Interviewer: The target is a bacterial 2Fe-2S ferredoxin-type domain-containing protein: MIKVTYRSADGAEQAVAVEPGMSVMEVAMLQNVDGIVAECGGGCSCATCHVFVDDQWYDSFDAPADEESSMLEFLDGVQPTSRLSCQLLLRPDHDGLSLRTPHTQG

The starting antibody Fv, with heavy (HC) and light (LC) chains each numbered sequentially, is: VH: EVQLVQSGAEVKKPGSSVKVSCKASGGSFSKSLISWVRQAPGQGLEWMGAIIPKYGKVNYAQKFQGRVTITADESTSTAYMELSSLRSEDTAVYYCARQEVIKTSLHYWGQGTLVTVSS VL: NFMLTQPHSVSESPGKTVTISCTRSSGNIIFYLVQWYQQRPGSAPTTVIYENDKLPSGVPDRFSGSIDSSSNSASLTISGLKTEDEADYYCQSSDRLGIYLVFGGGTKLTVL

Structure prediction before any mutation:
């Protein structure tokens, strides 16, 4: 079990406990994390799963592939720590992971 | 209103190539994704590939890799699909369709271009 | 690298309800978006459902879409069937990033 905390743009936090092996986006959907599900409109195959990965966690994930990097350039509010949560695979060393969601997805 | 207008029908001989144009109006051409989809007579829809005009980034369906070239000209808001080494099974209606980059829905379709390959 | 499988044809009487299935061969369908297109002879496809269950403006609300995780399938449901609904219907989905699109094989709906 690892603990993952999702923080919305307004400061609300939702922590979930899960087994590693799923993506950050898949966990958010299965645990009904507010903000991510609503901003994706109930689906998750698009860049509406934009998150900001805290600096201490950013390099714990594989670097974004060219496809992910290209899609990130179309988003509003992209920052150096921006990732698409569908690409962030959770491993056992991600216990304590904290992420922020943008105010607007897309 | 977004519109996609394609070039007219073509008759081609086997072994030649065809280049179909798709002119977009309305909306932002640069930040769109233009897909090409074909439909052989009596058959289903088959995705061929897509381009993001802003970056010139092209992704092809594996079946067409090496035979299809998709390009775009931002100055004319026009995408192109060129299919080479034509065979009779390439006889089809070729559609362009516009998708928002982040969403997978093809909301806007061109009228289709019939390409007939016969000797 | 996945397939979407649809029945080849379905038929039903006017006023009844028909359901067209679309089964994804790999990947859990709840993590992807499914679109449905209607195509009448001689015309380009038009969207009747996008993002699993959303209706474009102008599409009657007797069209609905749903996802079923246990069967890994999407469904298009048309209630109050009308003769004008006779058409080919295609489901469509994508890879994780929405870059590579896949269509189902299509379903011919006959309204008897």
């Amino acid at each position: 079990m690892i603990k993952v905390t999702y923080r919305s743009a307004d400061g609300a936090e939702q922590a979930v406990a899960v087994e590693p092996g799923m993506s950050v986006m898949e966990v958010a959907m299965l645990q009904n994390v507010d903000g991510i599900v609503a901003e994706c409109g109930g689906g998750c195959s698009c860049a509406t799963c934009h998150v900001f990965v805290d600096d201490q966690w950013y390099d714990s994930f594989d670097a974004p592939a060219d496809e992910e990097s290209s899609m990130l350039e179309f988003l509003d509010g992209v920052q150096p720590t921006s990732r698409l949560s569908c690409q962030l695979l959770l491993r056992p060393d991600h216990d304590g992971l904290s992420l922020r969601t943008p105010h607007t997805q897309g | 209103e977004v519109q996609l207008v394609q070039s007219g029908a073509e008759v081609k001989k086997p072994g030649s190539s065809v280049k179909v144009s798709c002119k977009a109006s309305g909306g932002s051409f640069s930040k769109s994704l233009i897909s090409w989809v074909r439909q052989a007579p009596g058959q289903g829809l088959e995705w061929m590939g897509a381009i993001i005009p802003k970056y010139g980034k092209v992704n092809y369906a594996q079946k067409f890799q090496g035979r299809v070239t998709i390009t775009a000209d931002e100055s004319t808001s026009t995408a192109y699909m060129e299919l080479s080494s034509l065979r009779s099974e390439d006889t089809a209606v070729y559609y362009c369709a516009r998708q928002e980059v982040i969403k997978t829905s093809l909301h806007y379709w061109g009228q289709g271009t019939l390409v007939t390959v016969s000797s | 690298n996945f397939m979407l499988t649809q029945p080849h044809s379905v038929s039903e009487s006017p006023g009844k309800t028909v359901t067209i299935s679309c089964t994804r061969s790999s990947g859990n369908i709840i993590f992807y978006l499914v679109q449905w297109y209607q195509q009448r002879p001689g015309s380009a496809p038009t969207t009747v459902i996008y993002e699993n269950d959303k209706l474009p403006s102008g599409v009657p609300d007797r069209f609905s879409g749903s996802i079923d995780s246990s069967s890994n399938s999407a469904s298009l449901t048309i209630s109050g069937l009308k003769t004008e609904d006779e058409a080919d219907y295609y489901c469509q989905s994508s890879d994780r990033l929405g870059i590579y699109l896949v269509f189902g094989g299509g379903t011919k709906l006959t309204v008897l």

Designer: Every structure and binding outcome here is predicted by a model, not measured.

Interviewer: I can only pay for variants that improve binding. Does HC Y55W with LC F31H qualify?

Designer: It doesn't; predicted binding goes down. Neither this variant nor the start docks reliably, so contacts can't explain why.

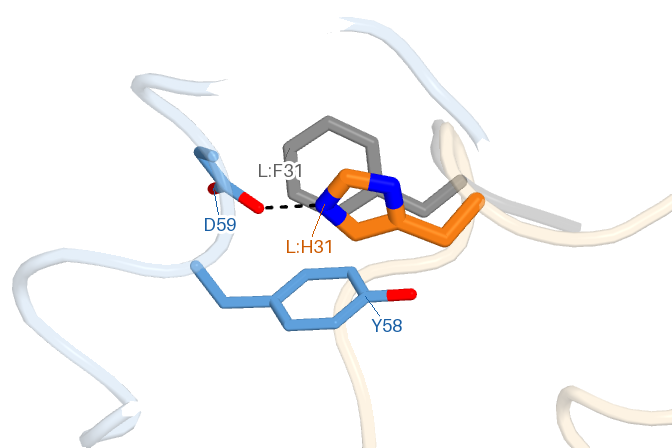
LC F31H near target Y58 and D59, with the old binder overlaid on the new pose, the old side chain gray, the new orange and target residues blue. Only one of the repeated predictions is pictured each time, with dashes for its possible hydrogen bonds; the text counts only contacts that most of the models share.

Interviewer: What's the binding outcome of HC I102W?

Designer: No meaningful shift is predicted. With tryptophan in CDR-H3, the antibody's placement remains uncertain.

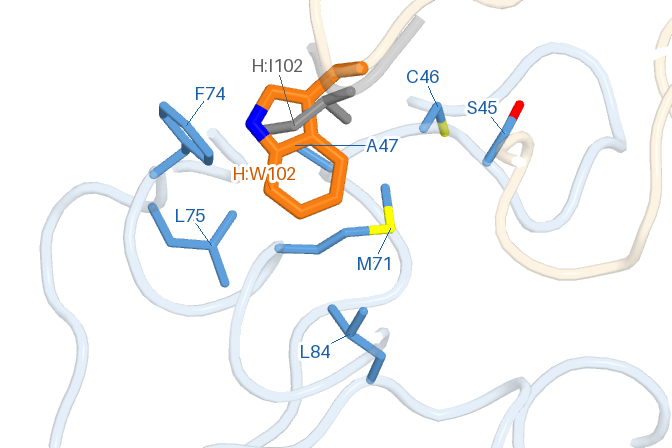
HC I102W among target A47, M71, F74 and L75.

Interviewer: Does binding rise after HC V101L?

Designer: No, it falls in the prediction. This CDR-H3 side chain grows by one carbon, but there is no dependable pose to interpret. The start remains the running best.

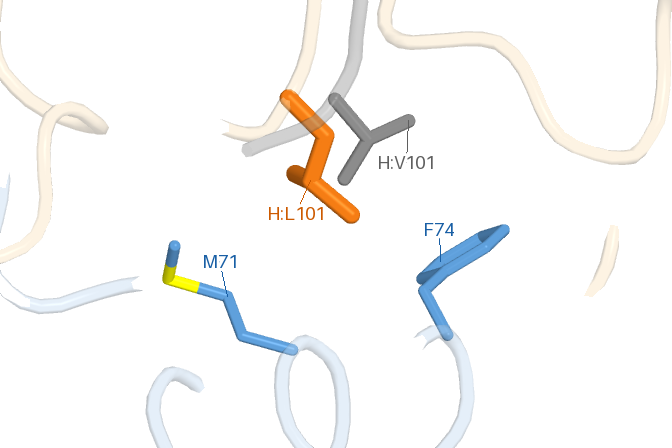
HC V101L beside target M71 and F74.

Interviewer: Does HC I102F earn a place in my budget?

Designer: It does; predicted binding goes up, making this the running best. The complex now has a credible pose, with HC F102 against target M71 and L75. A flat, nonpolar ring probably fits this hydrophobic patch better than branched isoleucine, while tryptophan may be too bulky to bring the same benefit.

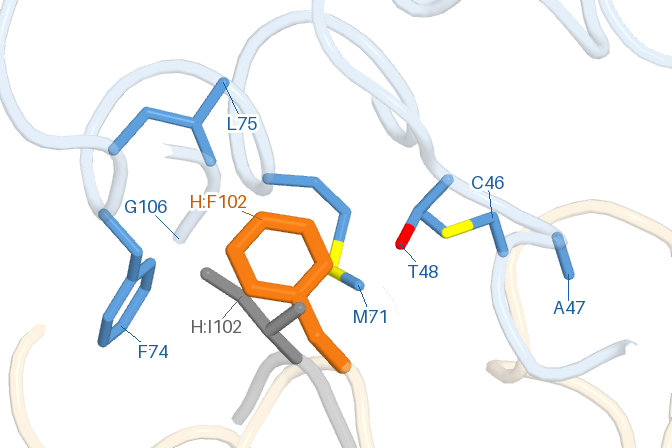
HC I102F among target A47, M71, F74 and L75.

Interviewer: What comes of LC R96F with LC I99R?

Designer: A large reduction in predicted binding. Beforehand, in CDR-L3, LC R96 forms a salt bridge with target E26 and a hydrogen bond to the backbone of target C86, while LC I99 rests on target E67 and M71. Afterward, the pose is unreliable. Removing one charge or placing another beside methionine could be responsible; this trial can't separate them.

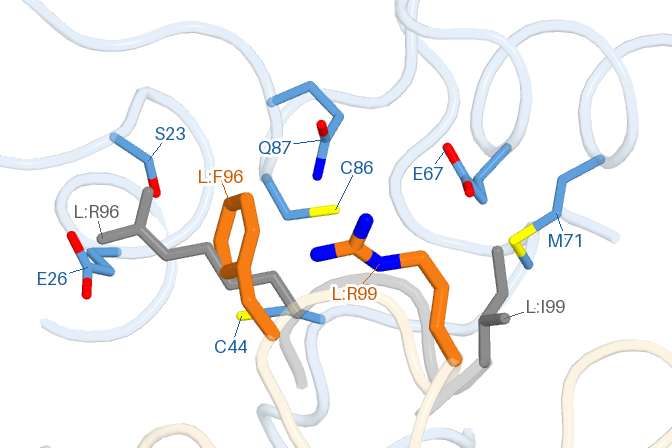
LC R96F and LC I99R with target E26, E67, M71 and C86.

Interviewer: Tell me whether binding rises after HC P53A with HC Y55L.

Designer: Yes, it rises in the model, and both CDR-H2 substitutions carry forward. HC 53 has no lasting target contact either way. Leucine at HC 55 gives up tyrosine's hydrogen bond to target E73, still lies against E73 and F74, and adds S70. HC K54 also reaches target F74, and HC F102 reaches target A47. Removing proline may let the loop settle differently, but neither substitution can take sole credit.

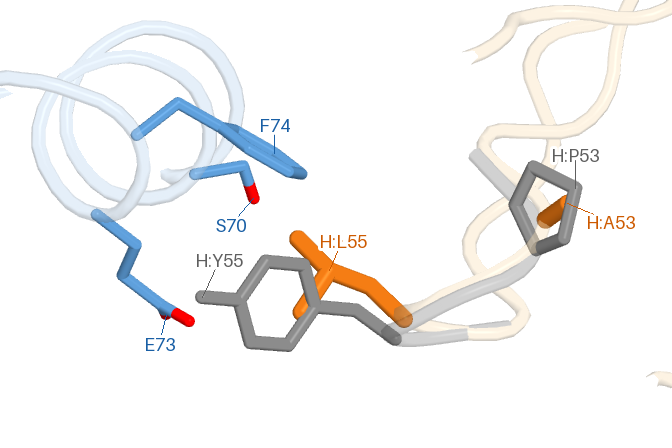
HC P53A and HC Y55L with target S70, E73 and F74.

Interviewer: Does HC S32Y qualify as an improvement?

Designer: It doesn't; predicted binding is flat. Neither residue at this CDR-H1 position engages the target consistently, so the ring seems to have nothing to hold. Serine stays.

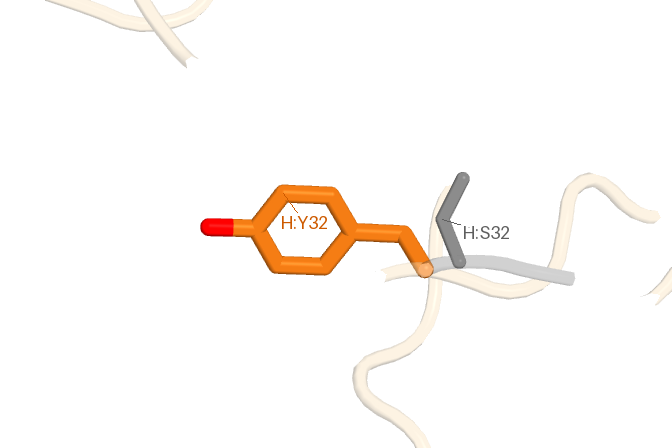
HC S32Y, with no target residue close enough to draw.

Interviewer: What's the outcome of HC K103L with LC Y100L?

Designer: A predicted reduction, so neither is kept. The backbone hydrogen bond between HC K103 and target S45 gives way to a glancing contact, and LC 100 loses its faint touch on target E67. Leucine has the same backbone groups as lysine, so the lost bond suggests a loop shift, which either substitution might cause.

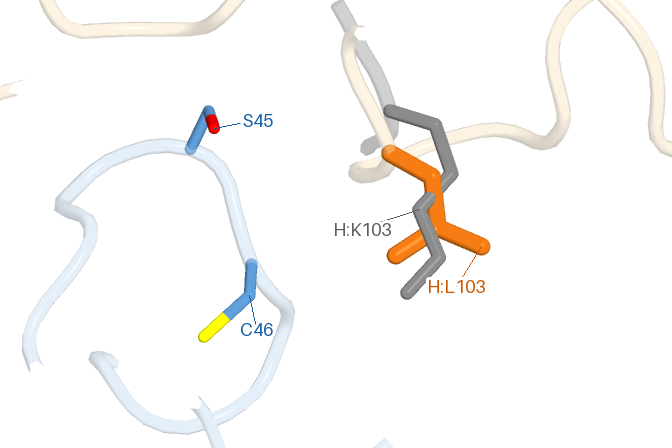
HC K103L beside target S45 and C46.

Interviewer: Does binding rise with HC L55Y and HC F102L?

Designer: No, it is predicted to fall, and the running best stands. Tyrosine regains its hydrogen bond to target E73. Leucine at HC 102 keeps the backbone bond to target C46 and contact with A47, M71 and L75, but loses S45. It may fill that patch less fully than phenylalanine, though the pairing leaves this open.

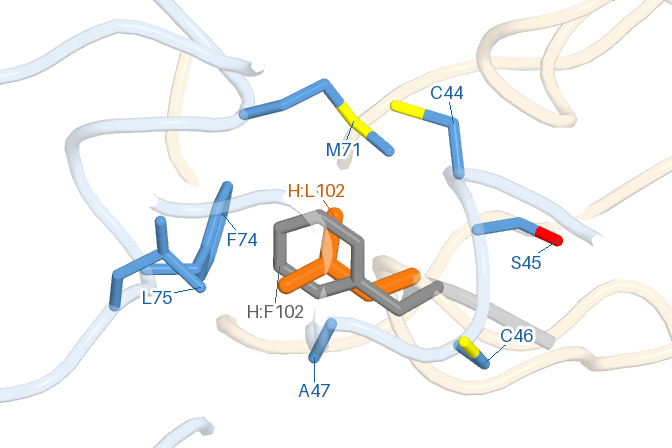
HC F102L among target S45, C46, A47, M71 and L75.

Interviewer: Is HC K57T with LC R96S worth my budget?

Designer: It is; modelled binding goes up, and this becomes the running best. HC 57 trades a salt bridge with target D66 for packing against E67 and S70, plus a hydrogen bond to S70. LC 96 trades its salt bridge with target E26 for a backbone bond to C44, staying against C86. HC N59 also gains a hydrogen bond to target E67.

Exposed salt bridges often contribute little, because water competes for the charges and long side chains lose freedom. Short polar residues may allow a closer fit here, although only the pair's joint effect is known.

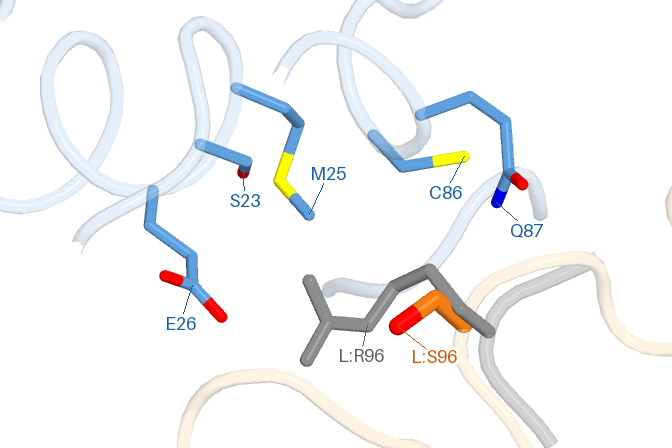
LC R96S near target E26, C86 and Q87.

Interviewer: What happens to binding with HC F102L and LC S96R?

Designer: A reduction, by the prediction. Arginine restores the salt bridge to target E26. Leucine holds target M71 and L75 but exchanges C44, S45 and L84 for C46 and A47. Elsewhere, HC T57 loses its packing against target E67 and S70, and HC N59 loses its bond to E67. Both trials containing HC F102L fare worse, which hints that the ring matters without isolating it.

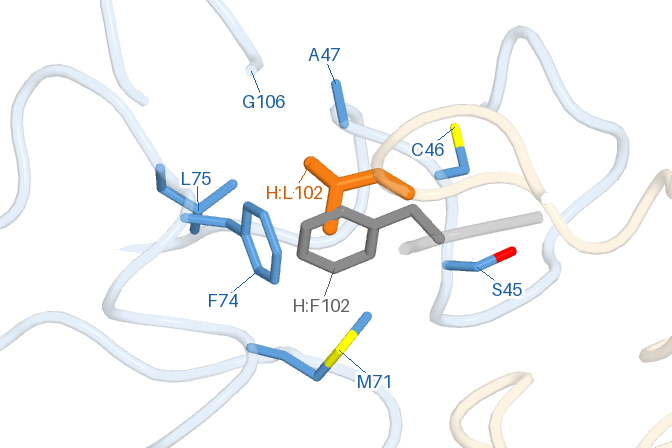
HC F102L with target C46, A47, M71 and L75.

Interviewer: Determine whether binding rises after LC L97V.

Designer: No, predicted binding falls steeply. Leucine spans target E67, E68, M71 and Q87, whereas valine reaches only E67 and Q87. LC S96 gains a hydrogen bond to target Q87, but HC T57 and HC N59 lose their hold on target E67, and HC F102 leaves target L84. Valine seems too short, with effects that spread to the other chain.

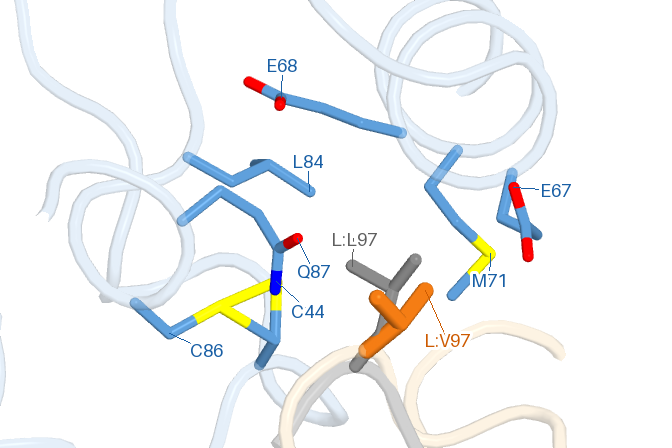
LC L97V among target E67, E68, M71 and Q87.

Interviewer: Would LC L97N qualify for funding?

Designer: It wouldn't; computed binding goes far down. Asparagine only grazes target C44, E67, M71 and Q87, and LC S96 loses its backbone bond to target C44. Asparagine is roughly leucine-shaped but polar, while valine is nonpolar but shorter, so the site appears to need both reach and hydrophobicity. Leucine stays.

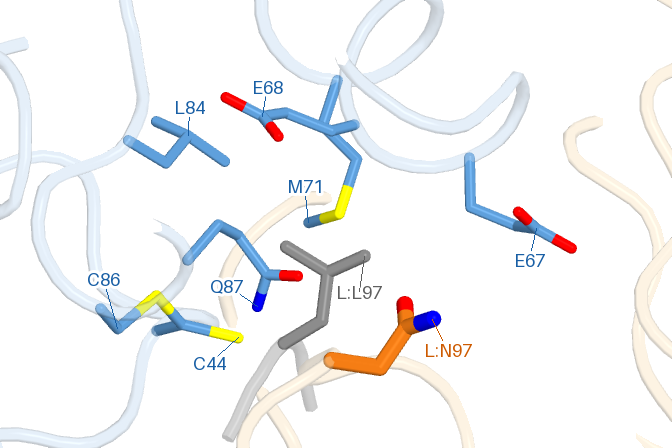
LC L97N among target C44, E67, M71 and Q87.

Interviewer: What's the binding outcome of HC I52E with HC N59R?

Designer: A predicted reduction, leaving the running best unchanged. Glutamate still meets target F74, but puts a charge against a nonpolar ring. Arginine merely brushes target E67, where asparagine makes a hydrogen bond, so opposite charges don't guarantee a salt bridge. Either change could account for the loss.

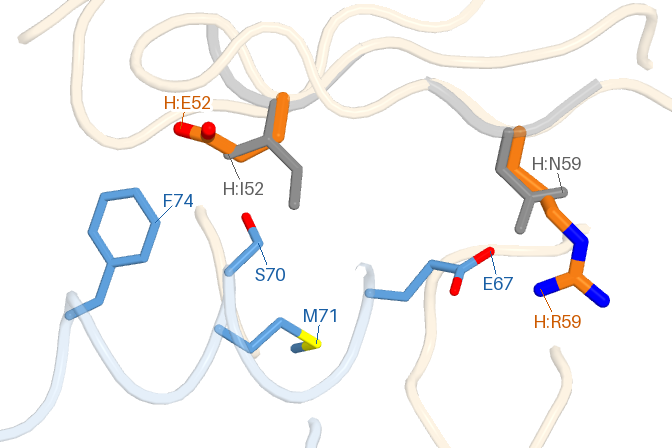
HC I52E and HC N59R with target E67, S70, M71 and F74.

Interviewer: Does binding rise after HC L55Y alone?

Designer: Yes, it rises in the prediction, and tyrosine is kept. Both residues lie against target S70, E73 and F74, and no hydrogen bond to E73 appears this time. HC I52 gains target M71 and LC S96 bonds to target Q87, while HC F102 loses target S45. The broader ring may cover the helix better, though the contacts don't settle it. In hindsight, HC P53A may explain the earlier gain alongside HC Y55L, and HC F102L the loss alongside HC L55Y, but the backgrounds differ.

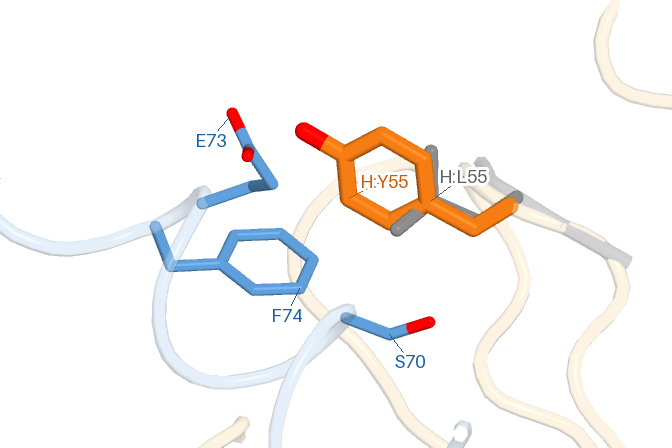
HC L55Y beside target S70, E73 and F74.

Interviewer: Which design ranks best overall?

Designer: That one, which differs from the start by HC P53A, HC K57T, HC I102F and LC R96S. It is predicted to bind far better, with a confidently modelled interface: VH: EVQLVQSGAEVKKPGSSVKVSCKASGGSFSKSLISWVRQAPGQGLEWMGAIIAKYGTVNYAQKFQGRVTITADESTSTAYMELSSLRSEDTAVYYCARQEVFKTSLHYWGQGTLVTVSS VL: NFMLTQPHSVSESPGKTVTISCTRSSGNIIFYLVQWYQQRPGSAPTTVIYENDKLPSGVPDRFSGSIDSSSNSASLTISGLKTEDEADYYCQSSDSLGIYLVFGGGTKLTVL

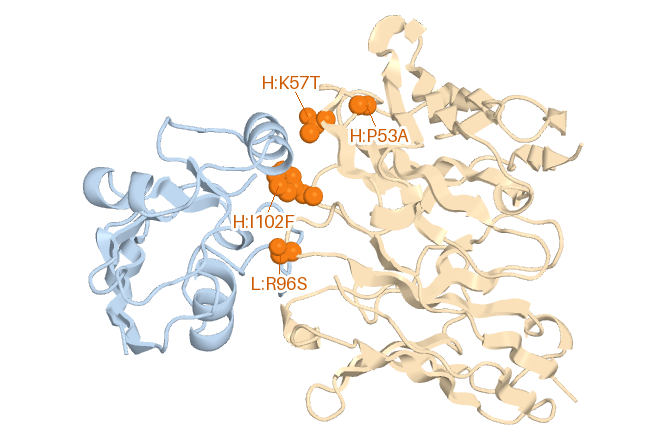
The whole complex, with the target pale blue, the binder pale orange and side chains that differ from the start as orange spheres.

Interviewer: What does this target want from a binder?

Designer: The predictions favor nonpolar cover over target M71, F74 and L75, from phenylalanine at HC 102 supported by HC V101 and HC I52. They favor tyrosine at HC 55 along target S70, E73 and F74, and leucine at LC 97 against target E67, E68 and Q87. LC I99 adds packing against target E67 and M71, and LC F31 against target E26, M29 and L30.

Around these, they favor short polar side chains, with HC T57, HC N59 and LC S96 hydrogen bonding to target S70, E67 and Q87 respectively. They argue most clearly against a shorter or polar residue at LC 97, and also against leucine at HC 101. More tentatively, since the evidence comes from paired substitutions, they discourage losing the ring at HC 102, placing charges beside the hydrophobic patch, and using long basic residues simply because the target is acidic.